Scientist: This site on a Nocardiaceae lysoplasmalogenase mixes helices and loops rich in charged and polar groups. A binder has to displace their water and offer something in return. What are we starting from?

Colleague: A nanobody, with both chains numbered sequentially, not by an antibody scheme. Structures and outcomes alike are computed, not measured, with each effect coming from a comparison of predicted interfaces.

Scientist: Here is the target: MRLTDASYTDAAYAAAAVATVVGAATHRSRLHAVAKPLLMPLLAVRSGAHRQPLLALGLGAATLGDIAMIDPDDDRRFTLGASSFAVMQGCWSILLYRNGSRPHSADVAPRVLGWAVGAVVATRCSPTVAPVSMAYGIALGTMSVLGADGDTRAVVGSTLFTVSDALVLARRVISDDRARTALEAVVLTTYIAAQYALVDSLTVSRRE

And the starting nanobody: EVQLVESGGGLVQAGGSLRLSCVASGITLEDSRMAWYRQPPGNERDWVATIDPDYIKYADSVKGRFTVSRDNAKNTLYLQMNSLEPEDTATYYCWDMYNEIWGQGTLVTVSS

The predicted pose of the binder on its target:
């Protein structure tokens, strides 16, 4: 991909990101629903993902997850989204492992604790989605452990992804409408930044 | 088509050094993320080091003893192995992450 093409895809990603967040924050559901599914395809174009099968599969799964999570309060859509993102987390984990990331006990322990806390919250406060949330948490935790051993982009991206997903669960258990709207904006913003950093870290260089 | 050819393996006494080479064709190594792996006899392939334009990372077992470098003019990846130990005995492979291509490997045997 040429440098000028990267500038255009970065601008398009930023525009889709703003539209996604603003659409959610101002309750413009059509704007949100149109903009959100463009995010991961734009990263796929930016990264040349058609040349990297696991990256393409992960971005495809993330696109399906983004579509499902347009309405994250619907339990069936939440389940489909979590399942789709679990596939993506598997793809990111394999790619991180291939880059030399390895699990270390210092990184594993806090992720197990975080998973346990999330499992308690899900089973007590959102029991219909608890099984899929707990299964997804294992996938996220695996990716996050490997991301902690990656380059700076992988560390930043996996951390932001973990924060974003923690806030998804928190939003499901909060009833205040203003807090829910603010949380969704933070979830989307952290997610959008996380994927940009992670995909950048996982993209191999151009070749002749 | 992409091809990777490793060379430089052989028999060396413990404490010795070897330099392995991986010559690439069909790709430009300067722009690629590459790795060295090794497969000890009877074991699975194990990661040794990764190099890309932005960083180099080593496995803990080889850190301080092995150095990865590349010569862009020769389109060649190097693995300098110092202070070799018998547990470093393995077939060493270079790996092109973009095309998912392995070289044929070069055997390194470290005798005590």

Call the best design so far the parent. What does Thr50Ala in CDR2 do?

Colleague: It is predicted to be strongly deleterious. The parent's Thr50 hydrogen-bonds to the backbone of target Asn99. Alanine has no hydroxyl to offer, which may be why the nanobody can no longer be placed reliably.

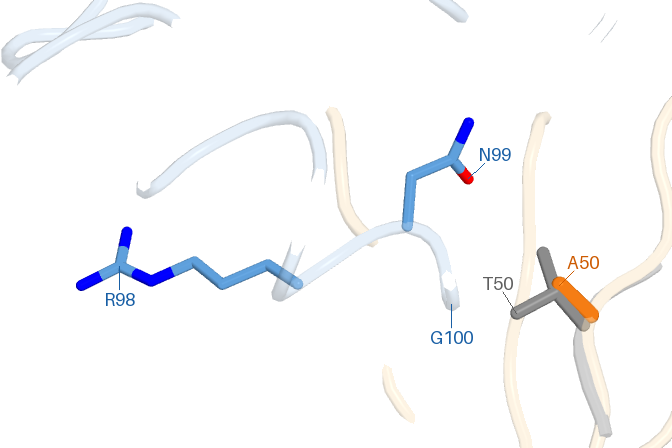
Thr50Ala, with the old side chain gray, the new one orange, and target Arg98, Asn99 and Gly100 blue. Each close-up shows one of several predicted models, with close polar atoms joined by dashes; only those that persist from model to model count as bonds in the text.

Scientist: And Ser32Gln in CDR1?

Colleague: That is predicted to be beneficial, and becomes the parent. Serine has no consistent partner, whereas the longer glutamine grazes target Val204 and Ser205. Binder Arg33 also gains a hydrogen bond to the backbone of target Thr203, so the benefit may be partly indirect.

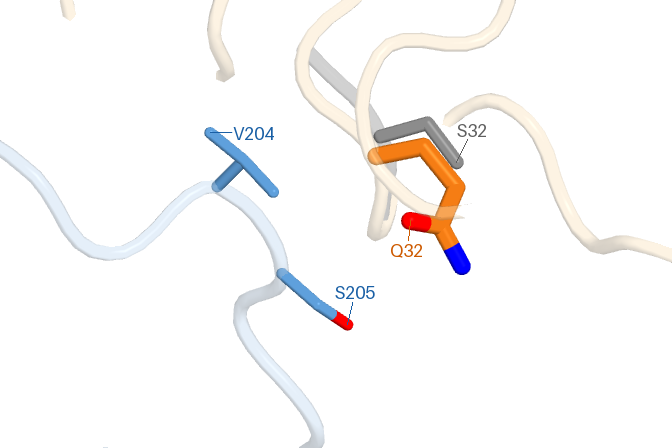
Ser32Gln beside target Val204 and Ser205.

Scientist: What about Tyr55Ile in CDR2?

Colleague: The prediction is strongly deleterious, with no dependable binding mode. Tyr55 rests against target Asp151, and a shorter, branched side chain probably cannot replace its flat ring.

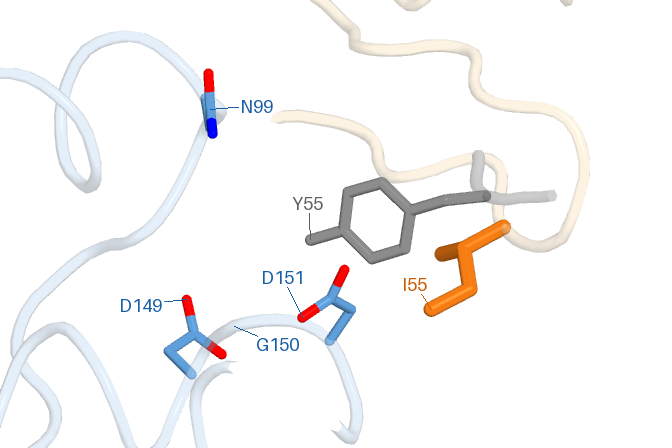
Tyr55Ile with target Asp149, Gly150 and Asp151.

Scientist: Suppose we change CDR1 and CDR3 together, with Arg33Ser+Met97Pro.

Colleague: The pair is predicted to be highly deleterious. Arg33 hydrogen-bonds to target Asn99 and the backbone of Ser201, Thr203 and Val204, while Met97 lies against target Arg98 and Asn99. The new design has no clear placement. Serine lacks arginine's reach and proline constrains the backbone, so either could be responsible.

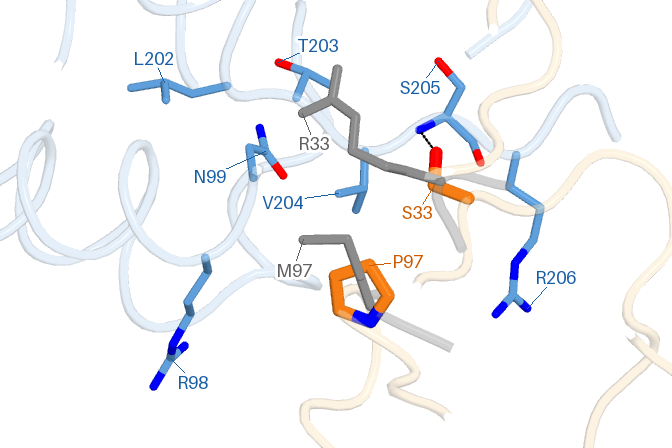
Arg33Ser+Met97Pro with target Arg98, Asn99 and Leu202 through Arg206.

Scientist: And Asp31Glu+Met97Asp, in the same loops?

Colleague: Also strongly deleterious in the prediction, leaving the docking uncertain. Asp31 pairs backbone to backbone with target Arg206, which glutamate could in principle do too. Dehydrating a carboxylate where methionine sits may be costly, but the two effects aren't separated.

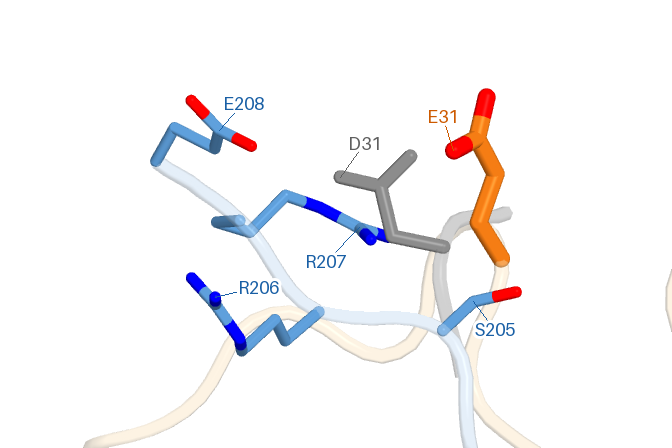
Asp31Glu near target Ser205, Arg206, Arg207 and Glu208.

Scientist: How does Thr50Tyr fare?

Colleague: It is predicted to be severely deleterious, and no convincing complex forms. Tyrosine carries its hydroxyl much farther out, probably too far for threonine's bond to the backbone of target Asn99. Taken with alanine, this suggests a need for both small size and a hydrogen-bonding group.

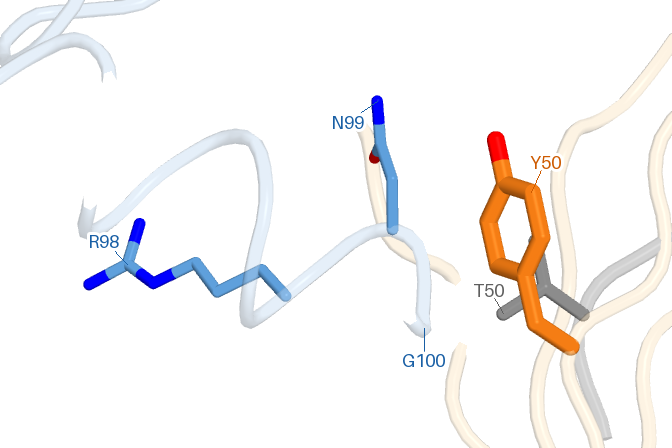
Thr50Tyr beside target Arg98, Asn99 and Gly100.

Scientist: What happens with Met97Asn+Glu100Asp in CDR3?

Colleague: This design is predicted to be beneficial, and both substitutions carry forward. Where methionine only packs, Asn97 hydrogen-bonds to target Asn99 and the Leu202 backbone, and through its own backbone to target Gln52. Asp100 keeps the salt bridge to target Arg98 and adds contact with Gln52 and Pro53.

Elsewhere, framework Tyr37 bonds to the backbone of target Arg98, and binder Arg33 trades hydrogen bonds with target Asn99, Thr203 and Val204 for a salt bridge to Asp151. Shorter side chains may let the loop sit closer, though neither can be credited alone.

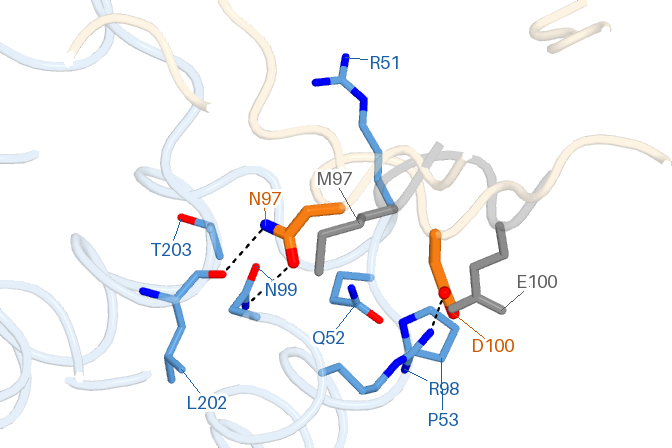
Met97Asn+Glu100Asp with target Gln52, Pro53, Arg98, Asn99 and Leu202.

Scientist: And Tyr55Phe+Asp100Gly?

Colleague: A strongly deleterious effect is predicted, with no settled orientation. Phenylalanine retains the ring that meets target Asp151 but drops the hydroxyl. Glycine cannot form the salt bridge to target Arg98 or make the same contact with Gln52 and Pro53, and may loosen CDR3. That looks like the greater loss, but the hydroxyl could matter too.

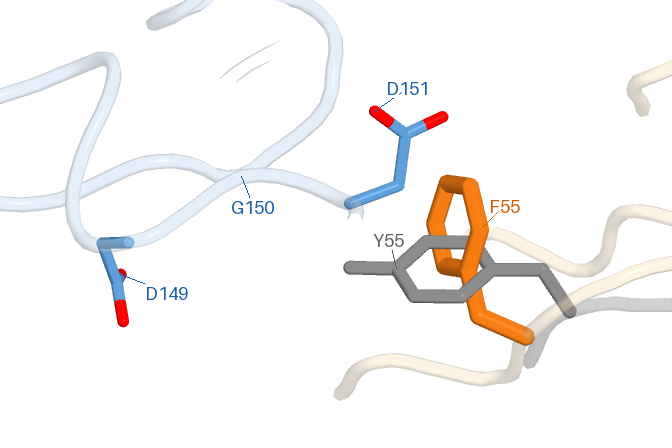
Tyr55Phe beside target Asp149, Gly150 and Asp151.

Scientist: What about Gln32Tyr+Ile56Leu, in CDR1 and CDR2?

Colleague: Together they are predicted to be beneficial, giving a new parent. Tyr32 lies against target Ser205, which glutamine only brushes. Binder Arg33 and Asn97 gain hydrogen bonds to the backbone of target Val204, and binder Tyr98 gains contact with that valine, although Arg33 leaves target Asn99. The new ring may help seat this target loop. Position 56 has no regular contact before or after, but an indirect contribution remains possible.

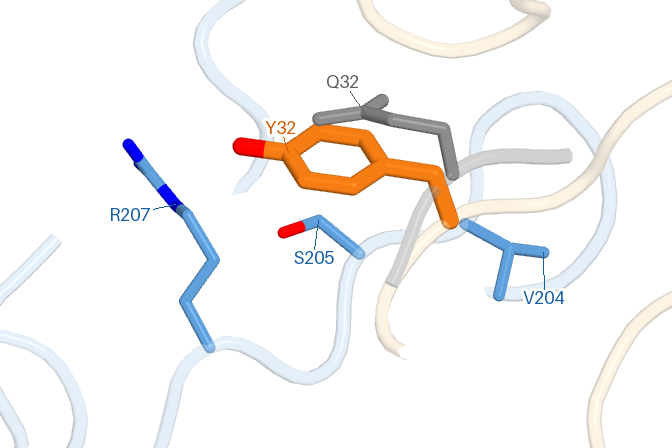
Gln32Tyr with target Val204, Ser205 and Arg207.

Scientist: What does Asp52Ile do in CDR2?

Colleague: It is predicted to be strongly deleterious. Aspartate only skims target Val204, and isoleucine only skims Asp151 and Ser205, so direct contacts explain little. However, binder Tyr32 moves from target Ser205 to Val204, and binder Asn97 loses its bonds to the backbone of target Leu202 and Val204. The damage may come from that wider shift.

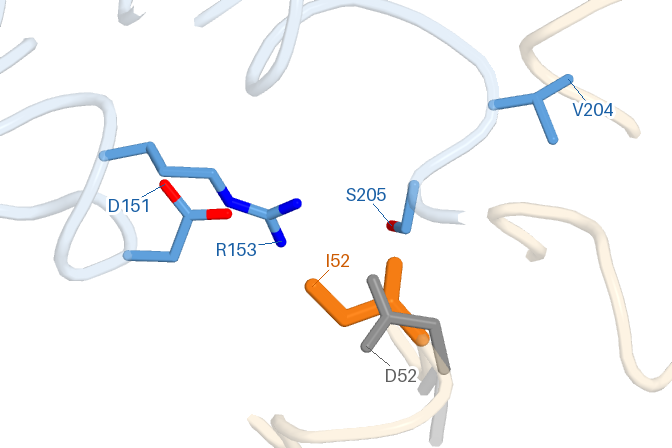
Asp52Ile among target Asp151, Arg153, Val204 and Ser205.

Scientist: And Asn97Gln in CDR3?

Colleague: That extra methylene is predicted to be highly deleterious. Glutamine keeps the bond to the backbone of target Leu202, but loses those to Gln52, Asn99 and Val204, along with the Thr203 contact. CDR1 also loses contacts with target Val204 through Arg206. A new salt bridge from binder Asp54 to target Arg207 doesn't compensate. The network seems to depend on the amide's exact reach.

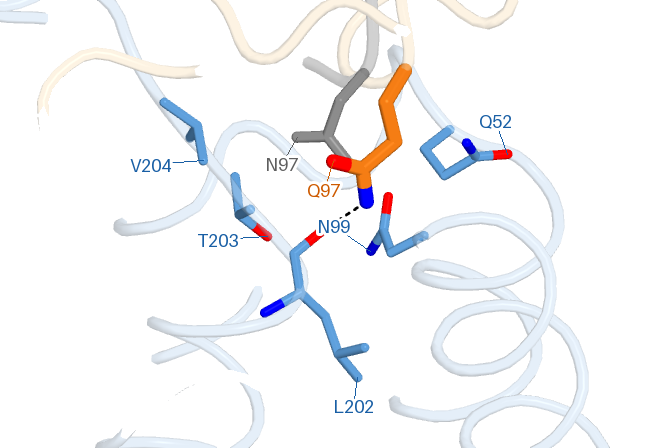
Asn97Gln with target Gln52, Asn99, Leu202, Thr203 and Val204.

Scientist: How about Arg33Lys+Tyr98Leu, in CDR1 and CDR3?

Colleague: The predicted effect is deleterious. Lysine keeps the salt bridge to target Asp151 and the bond to the Ser201 backbone, but loses Val204 and sits near the target's positive Arg153. Leucine still meets target Arg51 and adds Thr203, but gives up tyrosine's contact with Val204 and Ser205 and its hydrogen bond to Arg207. Either substitution could loosen the modelled grip on that loop.

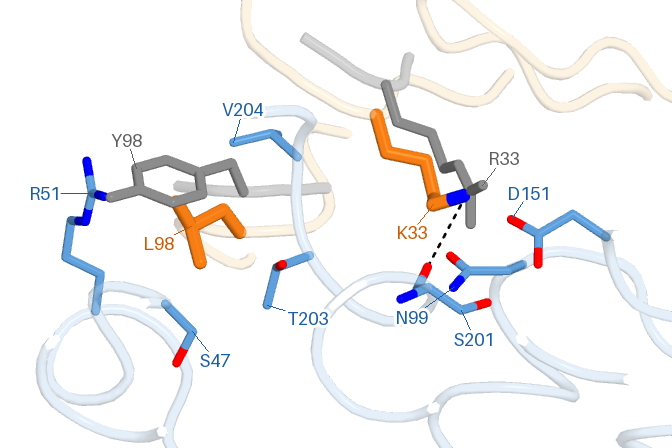
Arg33Lys+Tyr98Leu with target Arg51, Asp151, Ser201, Thr203 and Val204.

Scientist: And Tyr32Arg+Lys57Ser, in CDR1 and CDR2?

Colleague: That combination is predicted to be severely deleterious, with no trustworthy placement. In the parent, Tyr32 meets target Ser205, while Lys57 forms a salt bridge with target Asp149 and bonds to the Gly100 backbone. Serine lacks the charge and reach, and Arg32 adds positive charge beside an arginine-bearing loop. Both may contribute.

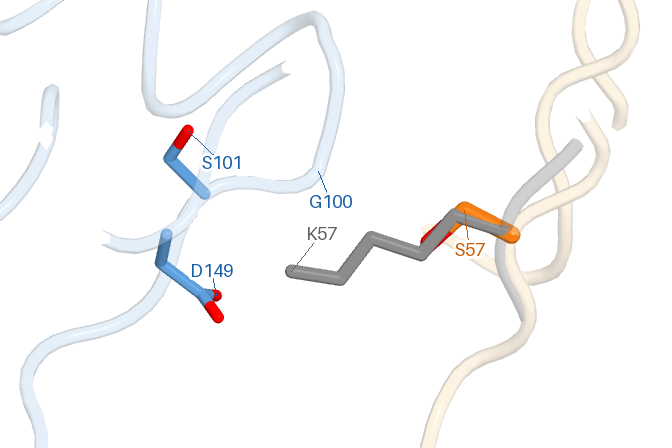
Lys57Ser, overlaid on the parent's pose, with target Gly100, Ser101 and Asp149.

Scientist: What about Asp52Ile+Lys57Glu, both in CDR2?

Colleague: Strongly deleterious is again the prediction, and the binding mode is unresolved. Glutamate would face target Asp149 with a like charge, where lysine complements it. But replacing Asp52, at the edge of target Val204, with isoleucine is already very damaging, so charge reversal cannot take all the blame.

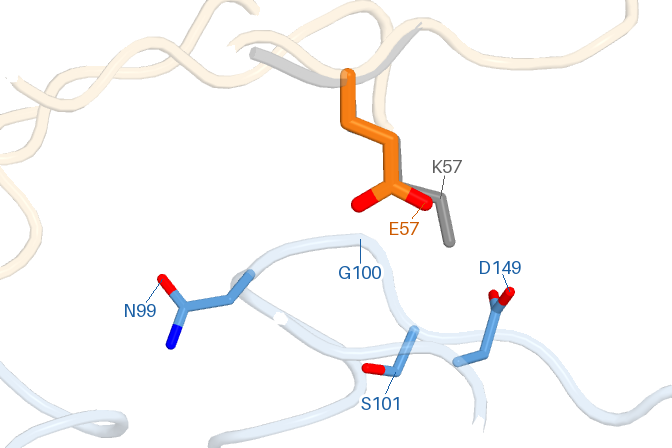
Lys57Glu, overlaid on the parent's pose, with target Asn99, Gly100, Ser101 and Asp149.

Scientist: And Asn99Ser+Asp100Thr in the binder's CDR3?

Colleague: It is predicted to be strongly deleterious. Binder Asn99 hydrogen-bonds to target Arg51, and Asp100 pairs with target Arg98 and touches Gln52. Neither replacement holds a lasting contact, probably because serine is shorter and threonine uncharged. Binder Asn97 also loses its bond to target Gln52.

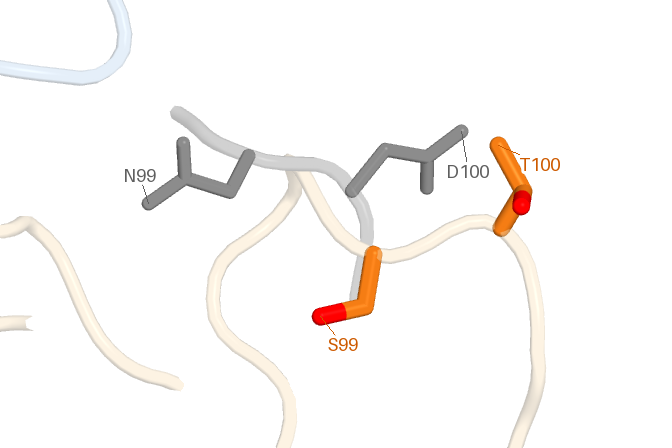
Asn99Ser+Asp100Thr, with the parent overlaid on the new pose and no target residue near enough to draw.

Scientist: Which design comes out best overall?

Colleague: The one carrying Ser32Tyr+Ile56Leu+Met97Asn+Glu100Asp relative to the start. Its interface is confidently modelled and predicted to be far better than the original.

Its sequence is: EVQLVESGGGLVQAGGSLRLSCVASGITLEDYRMAWYRQPPGNERDWVATIDPDYLKYADSVKGRFTVSRDNAKNTLYLQMNSLEPEDTATYYCWDNYNDIWGQGTLVTVSS

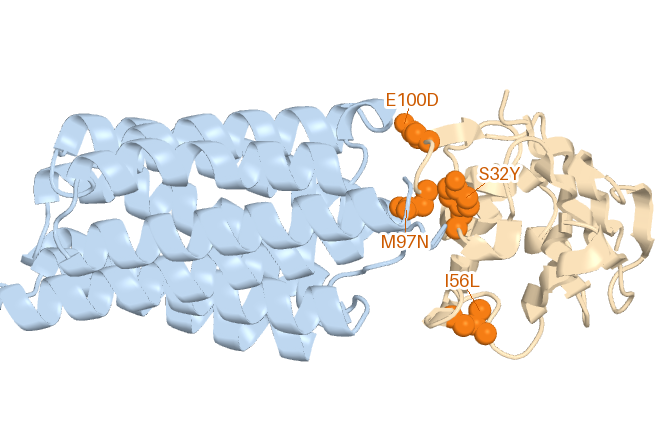
The final complex, with the target pale blue, the binder pale orange and side chains that differ from the start as orange spheres.

Scientist: So what does this target want from a binder?

Colleague: The predictions favor hydrogen bonds to its backbone from side chains of well-matched length: the binder's Thr50, Asn97 and Arg33. They also favor local charge pairing, with binder Arg33 and Lys57 facing target Asp151 and Asp149, and binder Asp100 and Asp54 facing target Arg98 and Arg206.

Aromatic rings supply much of the packing. Binder Tyr32 and Tyr98 meet the target loop around Ser205, and binder Tyr55 covers target Gly150 and Asp151. The binder's Trp47 and Trp95 pack too, although they and Asp54 are never varied.

The clearest things to avoid are alanine or tyrosine at binder position 50, isoleucine at 52 or 55, and glutamine at 97. Removing the charges at 33, 57 or 100 also looks unfavorable, though that evidence comes only from paired substitutions. At this site, the predictions reward a side chain's reach as well as its chemistry.